User: A binder must displace water from the surface it covers, matching greasy side chains while giving buried polar groups new partners. How does a minibinder manage that on the flagellar protein FlhE from Halomonas?

The target sequence is: MKAWLGALMVLLAGASWGQAGTPAVSGSWVAQAEGVRVAVPGRDTDSRALSGAAPPDAQIARISWQYATPPGALLEAWLCHPQRCLRLNGVRGQSQGLAGLSAVQPLHFRFRLGQGAKPVQVNGLQVIVDHRRPAAAKAQKTVGQ

The starting binder, 76 residues long, is: SFADQFESAEEMARFLYENMGATEQEDVLEAVAEEDEELGEEVAAKLLKMIEDPQTKKALKVLLEWLGFDIEAAEQ

Co-folded model of the target and the binder:
């Protein structure tokens, strides 16, 4: 009899202990895609999809991208969500340009040869997505709390 | 200067864990490591131990490897 009263107190203590932990910032995912050869002037070359798991209502907060090209490559690059593409200004960077879009949707890279460029092999296609749920964004709005 | 706001690597790691996603954490850790490489690596190690979500932990690990952090030693 007294043993299960002790078990109940342990469960309550465990719940309190768990509540002492600070809530995590929203989640992140990382994805890679196979390299692509960008060889046809005037034509877009798209990578395969890059995706990860996120809550259904999660929104992109920030992205980090990376790709690799030979030295001196002349290449235009984008990171595309189903709803819009973000122009990339270098082989590596971070941006909030896709913020607010669904984080459960896949992304893909898009490339185009620059004027006068030779064919380019692009490797190391990688994206990291930081995401937040709308409830977390609403909680941040409460200033002075 | 950012590091001066904290009394320990643990306190800094807690702040990053509570307030930032993986891409922001990388930015801060890069800046910290530029001023004090040993502190940057210590904070990164403590931060990685705090993150329980496997995908979020993987994302931060990838970012830190890009920066050249020795995350394998930090996890031992």
């Amino acid at each position: 009899m007294k043993a299960w009263l002790g078990a109940l107190m342990v469960l309550l203590a465990g719940a309190s202990w768990g509540q002492a932990g600070t809530p995590a910032v929203s989640g992140s995912w990382v994805a890679q895609a196979e390299g692509v050869r960008v060889a046809v002037p005037g034509r877009d070359t798209d990578s395969r999809a890059l995706s990860g798991a996120a809550p259904p209502d999660a929104q992109i907060a920030r992205i980090s991208w990376q790709y690799a090209t030979p030295p001196g490559a002349l290449l235009e690059a984008w990171l595309c969500h189903p709803q819009r593409c973000l122009r990339l200004n270098g082989v590596r960077g971070q941006s909030q340009g896709l913020a607010g879009l669904s984080a459960v949707q896949p992304l893909h890279f898009r490339f185009r040869l620059g004027q006068g460029a030779k064919p380019v092999q692009v490797n190391g296609l990688q994206v990291i997505v930081d995401h937040r749920r709308p409830a977390a964004a609403k909680a941040q709005k409460t200033v002075g709390q | 200067s950012f590091a001066d706001q904290f009394e320990s690597a643990e306190e800094m790691a807690r702040f990053l864990y509570e307030n930032m996603g993986a891409t922001e954490q990388e930015d801060v850790l890069e800046a910290v490591a530029e001023e004090d490489e040993e502190l940057g690596e210590e904070v990164a190690a403590k931060l990685l131990k705090m993150i329980e979500d496997p995908q979020t932990k993987k994302a931060l690990k990838v970012l830190l490897e890009w920066l050249g952090f020795d995350i394998e030693a930090a996890e031992q």

Advisor: All structures and outcomes here come from computation, with nothing measured experimentally. Each step is compared with the parent, meaning the best design up to that point.

User: What does p.Met20Tyr/p.Thr56Glu do to the binder?

Advisor: It scores below the parent. The substitutions put an aromatic ring in a binder loop and a negative charge in helix 4. Neither this variant nor the start is placed reliably on FlhE, so contacts cannot explain the difference. The start remains the parent.

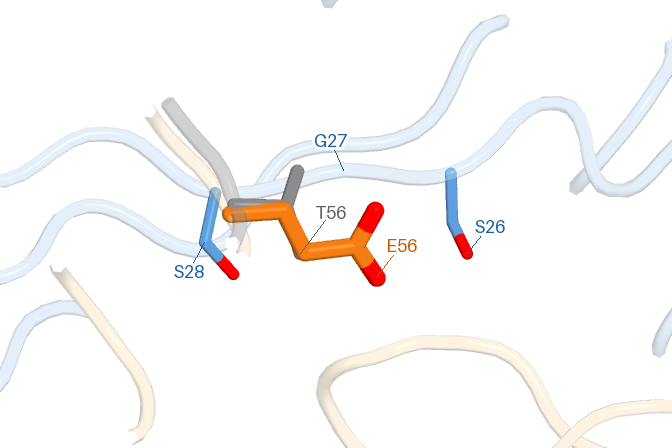
Binder p.Thr56Glu, with the old side chain gray, the new one orange, and target Ser26, Gly27 and Ser28 blue. These views use one predicted model apiece and draw its polar contacts as dashes; some don't hold up in repeat predictions, and the text doesn't count them.

User: And p.Ala22Val/p.Glu37Pro?

Advisor: This scores above the parent and replaces it. A credible binding arrangement now appears: binder Val22, in helix 2, rests against target Ser28 and has a backbone hydrogen bond to target Asp130. Binder Pro37, in helix 3, makes no lasting contact. Valine's added nonpolar bulk may help seat the helix, but the substitutions come together, so neither can claim the gain.

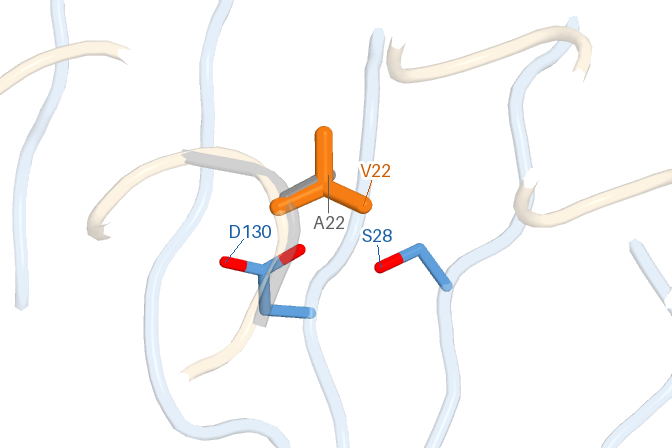
Binder p.Ala22Val with target Ser28 and Asp130, the old binder overlaid on the new pose.

User: What about p.Thr23Arg/p.Gln55Tyr?

Advisor: It scores far below the parent. There, binder Thr23 in helix 2 lies against target Arg62 and hydrogen-bonds to target Asp130, while binder Gln55 in helix 4 meets target Trp29 and bonds to the backbone of target Ala53. The variant's placement is uncertain, possibly because larger side chains cannot reproduce these close polar fits.

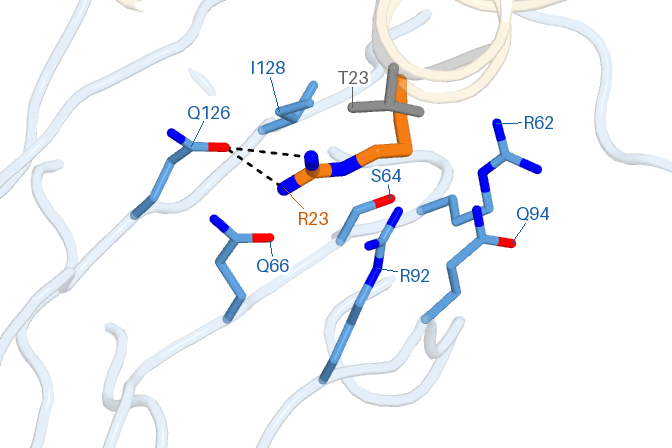
Binder p.Thr23Arg with target residues including Arg62, Ser64 and Gln94.

User: How does p.Asn19Ile/p.Glu24Gln/p.Lys58Leu fare?

Advisor: Its score falls far below the parent's. Binder Asn19 in helix 1 has no regular partner, Glu24 in helix 2 grazes target Trp17, Arg62 and Asp130, and binder Lys58 in helix 4 leans on target Val30. The variant loses two charges and any dependable docking, though these modest contacts do not identify a cause.

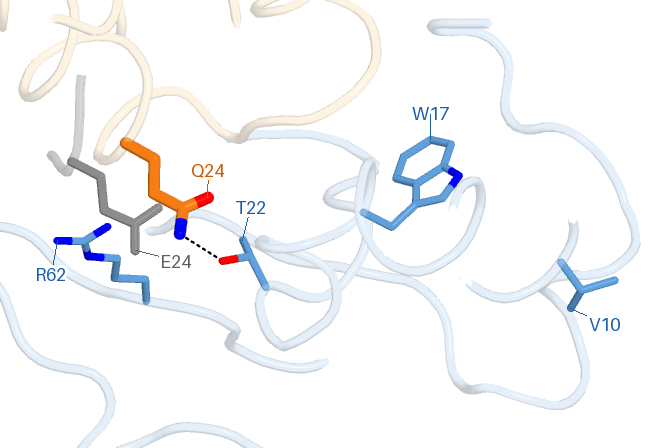
Binder p.Glu24Gln with target Val10, Trp17, Thr22 and Arg62.

User: What happens with p.Asn19Trp/p.Thr23Ser/p.Thr56Tyr?

Advisor: This also scores far below the parent, with no clear placement. Serine at binder position 23 keeps a hydroxyl but lacks the methyl that may help it fit beside target Arg62 and Asp130. In helix 4, binder Thr56 hydrogen-bonds to the backbone of target Ser28, and tyrosine would hold its hydroxyl much farther out. The bulky binder Trp19 could contribute too.

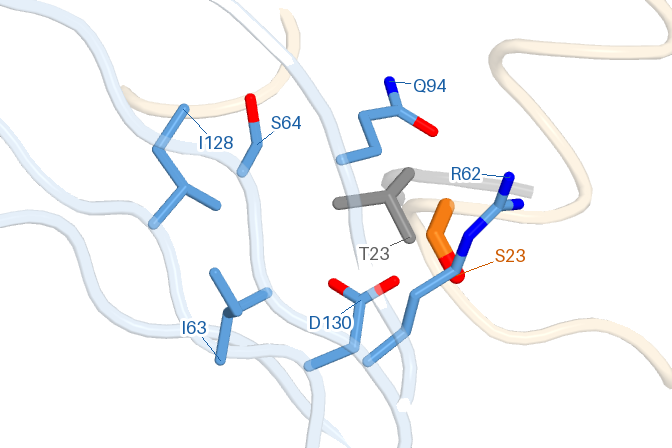
Binder p.Thr23Ser overlaid on the parent's pose, with target Arg62, Ile63 and Asp130.

User: And p.Met20Val/p.Asp53Gly/p.Ala59Gly?

Advisor: It scores far below the parent. In the binder's loops, Met20 has no stable contact and Asp53 only brushes target Ser28, whereas binder Ala59 in helix 4 nestles against target Val30 and Ile128. Glycine removes that methyl and loosens the backbone, which may be why the variant has no settled position.

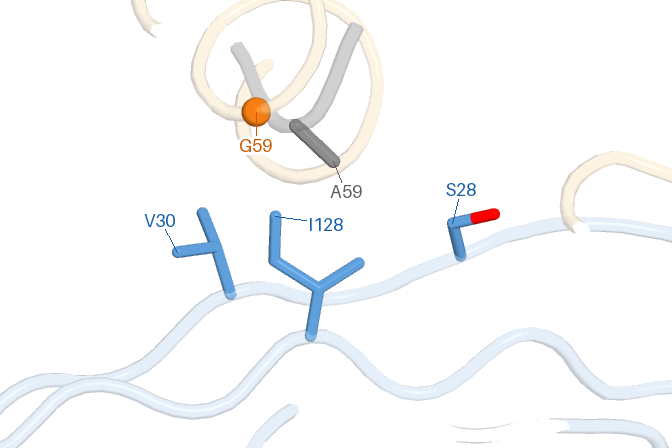
Binder p.Ala59Gly overlaid on the parent's pose, with target Ser28, Val30 and Ile128.

User: What does p.Gln55Val/p.Leu63Val give?

Advisor: A score far below the parent's, and unreliable docking. Valine lacks the amide that binder Gln55 offers the backbone of target Ala53, and is shorter than binder Leu63, which reaches target Ile128. It also branches close to the backbone, so two more valines may destabilize helix 4.

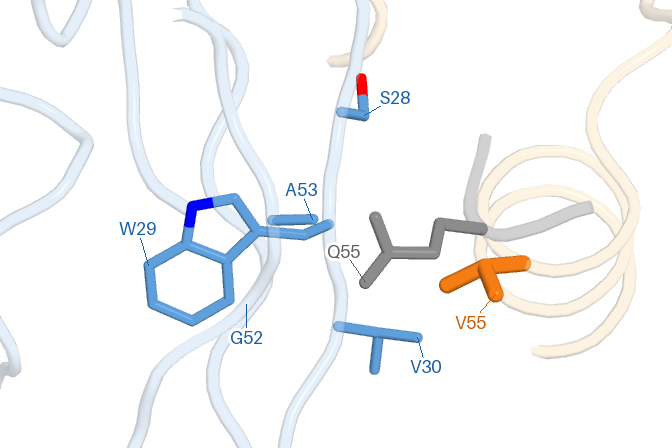
Binder p.Gln55Val overlaid on the parent's pose, with target Trp29, Gly52 and Ala53.

User: How about p.Thr23Tyr/p.Glu24Gln/p.Asp27Tyr?

Advisor: The variant scores far below the parent and cannot be positioned with confidence. All three substitutions lie in binder helix 2. They remove Asp27, which forms a salt bridge with target Arg62, neutralize the lightly touching binder Glu24, and replace the threonine bonded to target Asp130. Trading acids and a compact hydroxyl for bulk probably suits this charged patch poorly.

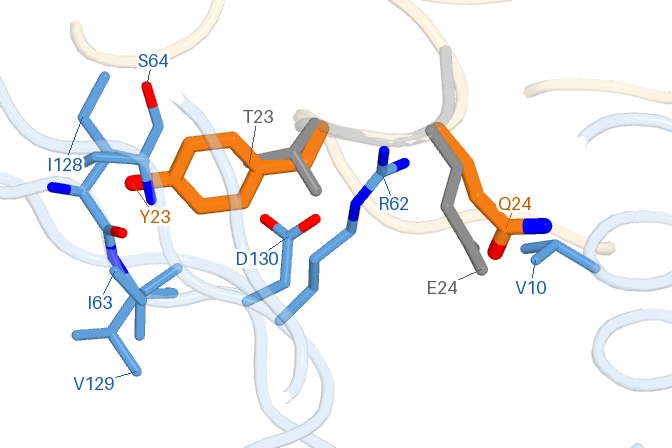
Binder p.Thr23Tyr/p.Glu24Gln overlaid on the parent's pose, with target Arg62, Ile128 and Asp130.

User: What about p.Gln25Met/p.Glu26His?

Advisor: This scores far above the parent and is carried forward. In helix 2, binder Glu26 hydrogen-bonds to target Gln94; histidine keeps that bond, lays its ring against the glutamine and adds a bond to target Ser64. Binder position 25 has no steady contact either way.

The binder also shifts: its Val22 reaches target Ile128, and its Thr23 gains contact with target Ile63 and a backbone hydrogen bond to target Arg62. Binder Ala59, Val62 and Leu63 leave target Ile128. Histidine is a plausible contributor, although it is not tested alone.

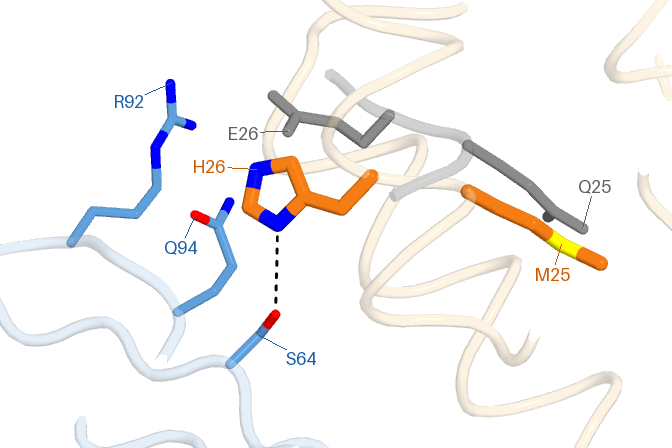
Binder p.Gln25Met/p.Glu26His with target Ser64, Arg92 and Gln94.

User: And p.Lys58Arg?

Advisor: It scores above the parent and is kept. Both side chains lie against target Val30 from helix 4, and the pose moves. The gain belongs to this lone substitution. Arginine's broad, flat tip may fit better, but the unchanged partner leaves the reason open.

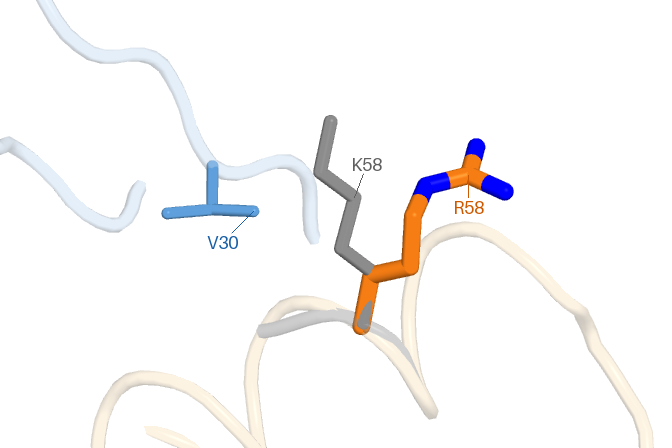
Binder p.Lys58Arg with target Val30.

User: How does p.Gly21Asp/p.Ala73Glu do?

Advisor: The pair scores below the parent. Binder Gly21, in a loop, skims target Val25 and Asp130, whereas aspartate forms a salt bridge with target Arg132. Binder position 73, in helix 5, stays out of steady contact. Binder Val22 moves onto target Gly27 and loses its packing with target Ser28 and Ile128 and its backbone bond to Asp130, which may outweigh the new bridge.

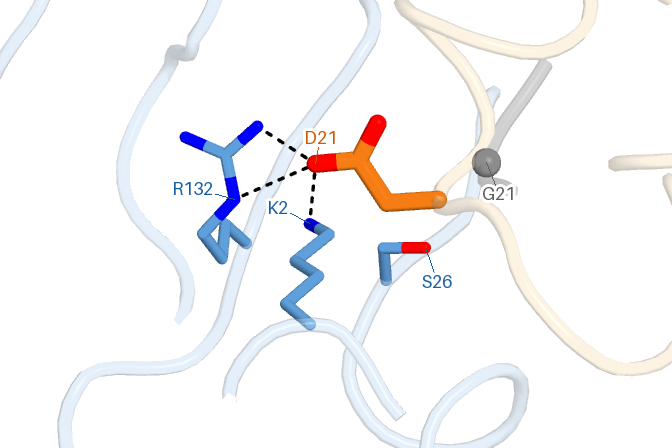
Binder p.Gly21Asp with target Lys2, Ser26 and Arg132, the old binder overlaid on the new pose.

User: What follows from p.Phe15Trp/p.Val22Lys?

Advisor: The score drops far below the parent's. Binder position 15, in helix 1, has no consistent partner before or after. Binder Lys22 merely grazes target Ala24 and Arg62, giving up valine's contacts with target Ser28, Ile128 and Asp130. As the pose shifts, binder Thr23 loses its packing against target Arg62 and Ile63, though binder Ala59 gains target Ser28 and Trp29. A long, charged chain seems ill suited to valine's place.

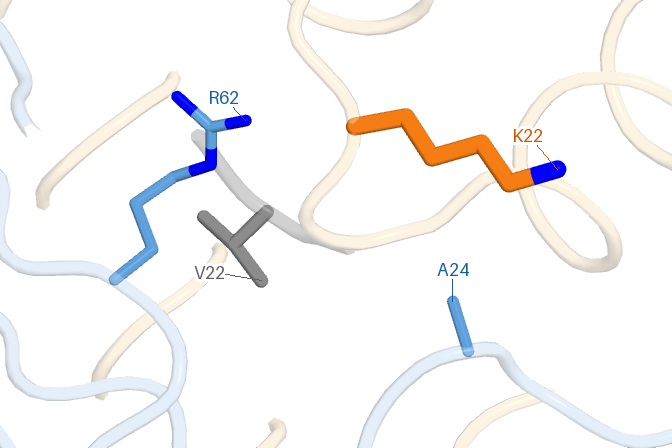
Binder p.Val22Lys with target Ala24 and Arg62, the old binder overlaid on the new pose.

User: And p.Phe15Met/p.Asn19Phe?

Advisor: It scores below the parent. In helix 1, binder Phe19 finds target Trp17 where asparagine has no steady partner, and binder Met15 remains unengaged. Binder Thr56 gains a bond between its backbone and that of target Ser28, while binder His26 loses its contact with target Arg92. This mixed exchange does not clearly explain the decline.

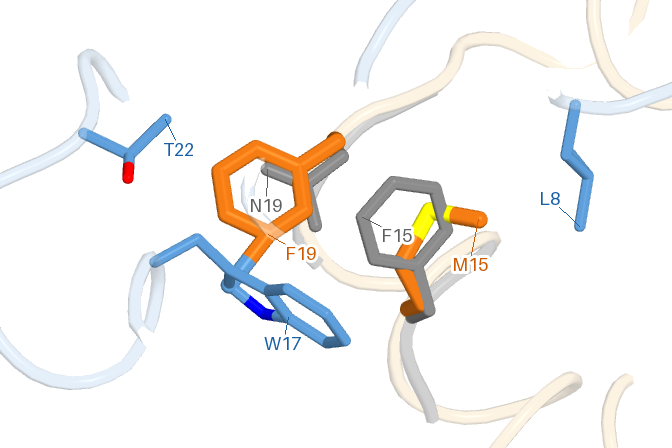
Binder p.Phe15Met/p.Asn19Phe with target Leu8, Trp17 and Thr22, the old binder overlaid on the new pose.

User: What about p.Val28Ala/p.Glu42Lys/p.Ala73Glu?

Advisor: This scores far below the parent. None of these binder positions, in helices 2, 3 and 5, touches FlhE consistently before or after, so the effect is presumably indirect. In the shifted pose, binder His26 loses its bond to target Ser64 and its contact with target Arg92, and binder Trp66 loses a backbone bond to that arginine. Binder Thr56 again gains the backbone bond with target Ser28.

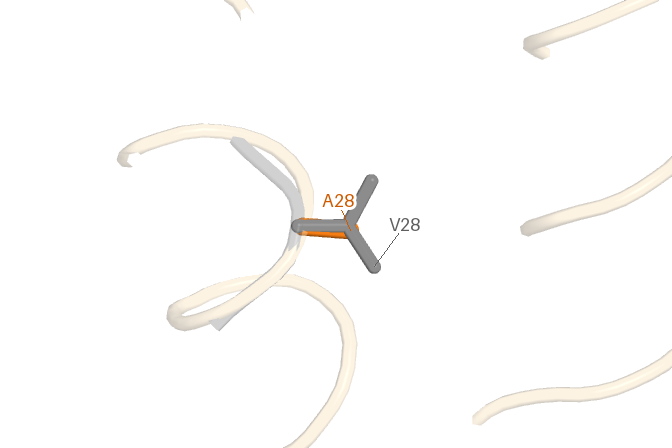
Binder p.Val28Ala, the old binder overlaid on the new pose, with no target residue near enough to draw.

User: How does p.Gly21Asn/p.Val22Ile fare?

Advisor: It scores far below the parent, and its docking is unresolved. Isoleucine adds just one carbon to binder Val22, but space beside target Ser28 and Ile128 may be tight. Alternatively, asparagine may constrain the loop where binder Gly21 passes target Val25 and Asp130.

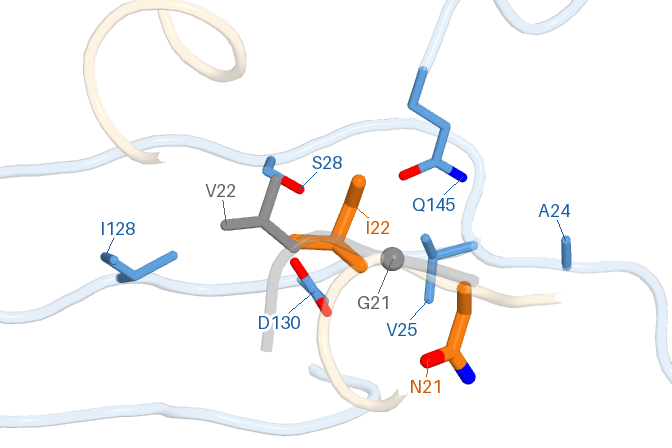
Binder p.Gly21Asn/p.Val22Ile overlaid on the parent's pose, with target Val25, Ser28, Ile128 and Asp130.

User: And p.Gly21Asp by itself?

Advisor: Alone, it scores far below the parent. The salt bridge to target Arg132 again replaces glycine's glancing contacts, and binder Val22 again trades its hold on target Ser28, Ile128 and Asp130 for Gly27. New hydrogen bonds from binder His26 and Glu30 to target Asp130 and Gln94, respectively, apparently do not compensate. The milder decline alongside p.Ala73Glu suggests that residues outside the interface matter too.

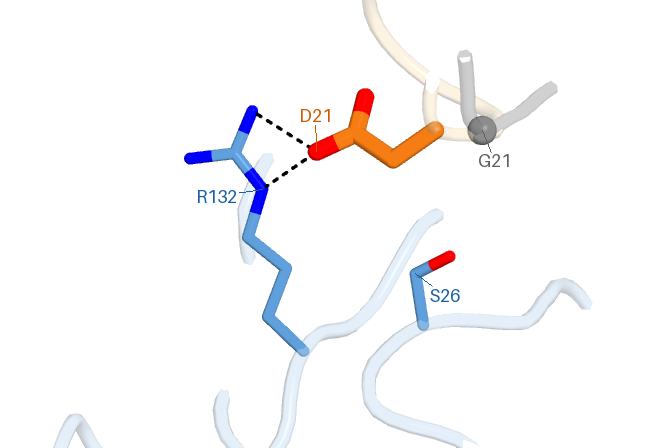
Binder p.Gly21Asp with target Ser26 and Arg132, the old binder overlaid on the new pose.

User: What does p.Leu16Met/p.Gly21Asp/p.Val28Ala give?

Advisor: It scores above the parent, and all three substitutions are retained. Binder Asp21 bridges to target Arg132, and binder Val22 makes the same move to target Gly27, but now also gains packing and a backbone hydrogen bond with target Ser26. Binder positions 16 and 28, in helices 1 and 2, have no persistent target contact before or after. They may adjust the helices to accommodate the aspartate, although their separate roles are unknown.

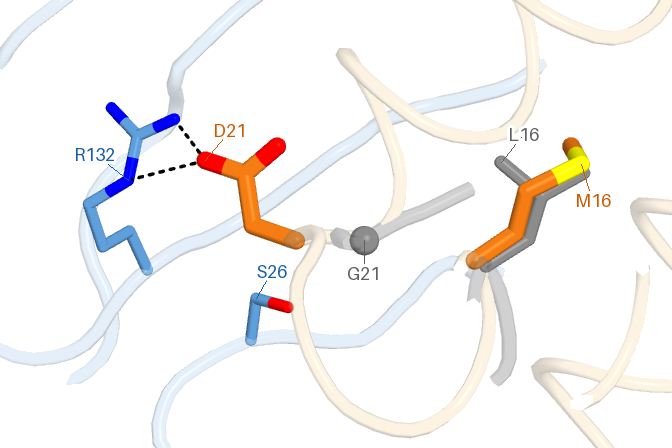
Binder p.Leu16Met/p.Gly21Asp with target Ser26 and Arg132, the old binder overlaid on the new pose.

User: How about p.Val22Leu/p.His26Arg/p.Thr56His?

Advisor: That scores far below the parent, without a trustworthy placement. In the parent, binder Val22 fits against target Ser26, Gly27 and Asp130, and binder Thr56 bonds to the backbone of target Ser28 through both its backbone and its hydroxyl. Binder His26 by now only brushes target Ser28, Arg62 and Asp130. Larger side chains may prevent the close approach that backbone bonds require.

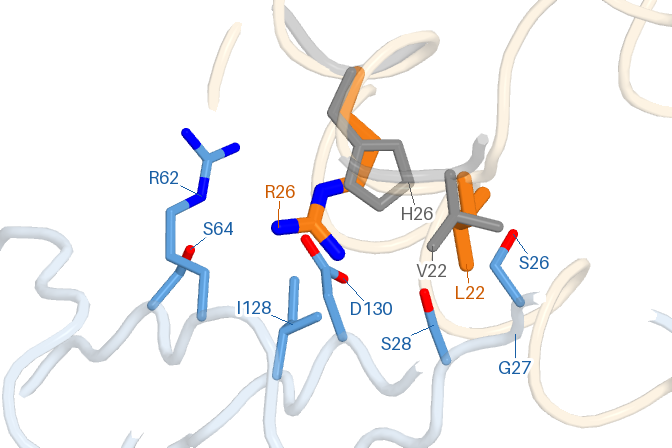
Binder p.Val22Leu/p.His26Arg overlaid on the parent's pose, with target Ser26, Gly27, Arg62 and Asp130.

User: And p.Gln55Met/p.Arg58Lys?

Advisor: The score is far below the parent's, and the docking becomes uncertain. Methionine resembles binder Gln55 in length and might still cover target Trp29, but its side chain cannot donate a hydrogen bond to target Ala53. Lysine undoes the earlier favorable substitution beside target Val30, so both may contribute.

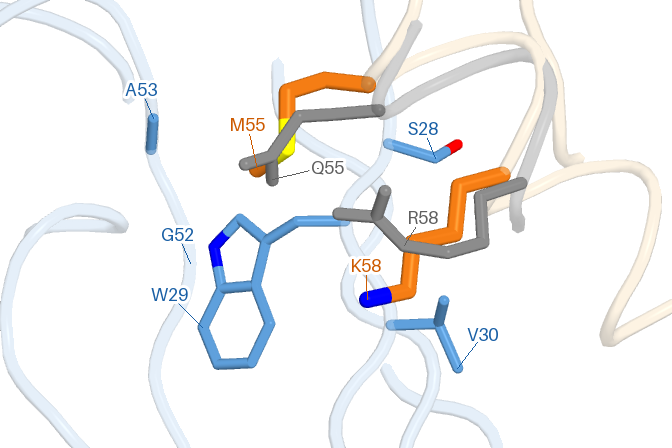
Binder p.Gln55Met/p.Arg58Lys overlaid on the parent's pose, with target Trp29, Val30 and Ala53.

User: Which design is best overall?

Advisor: The one carrying p.Leu16Met/p.Gly21Asp/p.Ala22Val/p.Gln25Met/p.Glu26His/p.Val28Ala/p.Glu37Pro/p.Lys58Arg. It scores far above the start, and its interface is predicted with confidence.

Its sequence is: SFADQFESAEEMARFMYENMDVTEMHDALEAVAEEDPELGEEVAAKLLKMIEDPQTKRALKVLLEWLGFDIEAAEQ

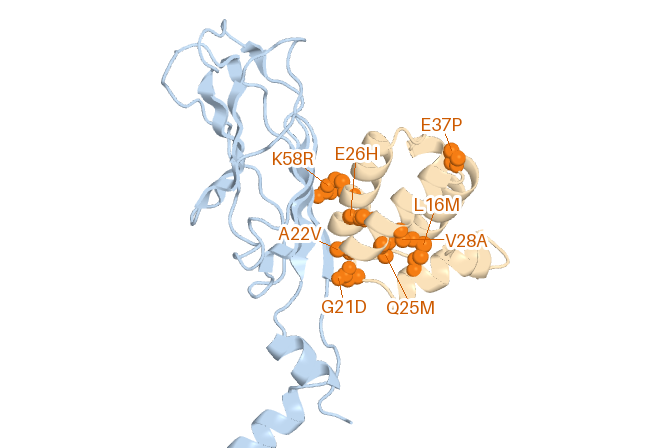
The whole final complex, with the target pale blue, the binder pale orange and side chains that differ from the start as orange spheres.

User: What does this target want from a binder?

Advisor: The predictions favor a close fit against FlhE's strands from two binder regions. Around the start of helix 2, they favor compact side chains flanked by acids. Binder Val22 sits against target Ser26 and Gly27, binder Thr23 bonds to target Asp130, and binder Asp27 pairs with target Arg62. Binder Asp21 pairs with target Arg132, but comes out ahead only alongside binder Met16 and Ala28. Binder His26 arrives with a large gain, though its contacts later fade.

Along helix 4, they favor hydrogen-bond donors at binder Gln55 and Thr56, facing the backbone of target Ala53 and Ser28. Arginine is preferred to lysine at binder position 58, and together with the nonpolar binder Ala59 and Val62 it covers target Val30. The large ring of binder Trp66, never substituted, spans target Ser64, Trp65, Gln66, Arg92, Gln126 and Ile128.

Variants that enlarge binder Val22, replace Thr23, Gln55 or Thr56, or put glycine at position 59 all score lower, although each carries other substitutions too. The predictions therefore favor preserving these close fits, and weighing any new salt bridge against the contacts it displaces.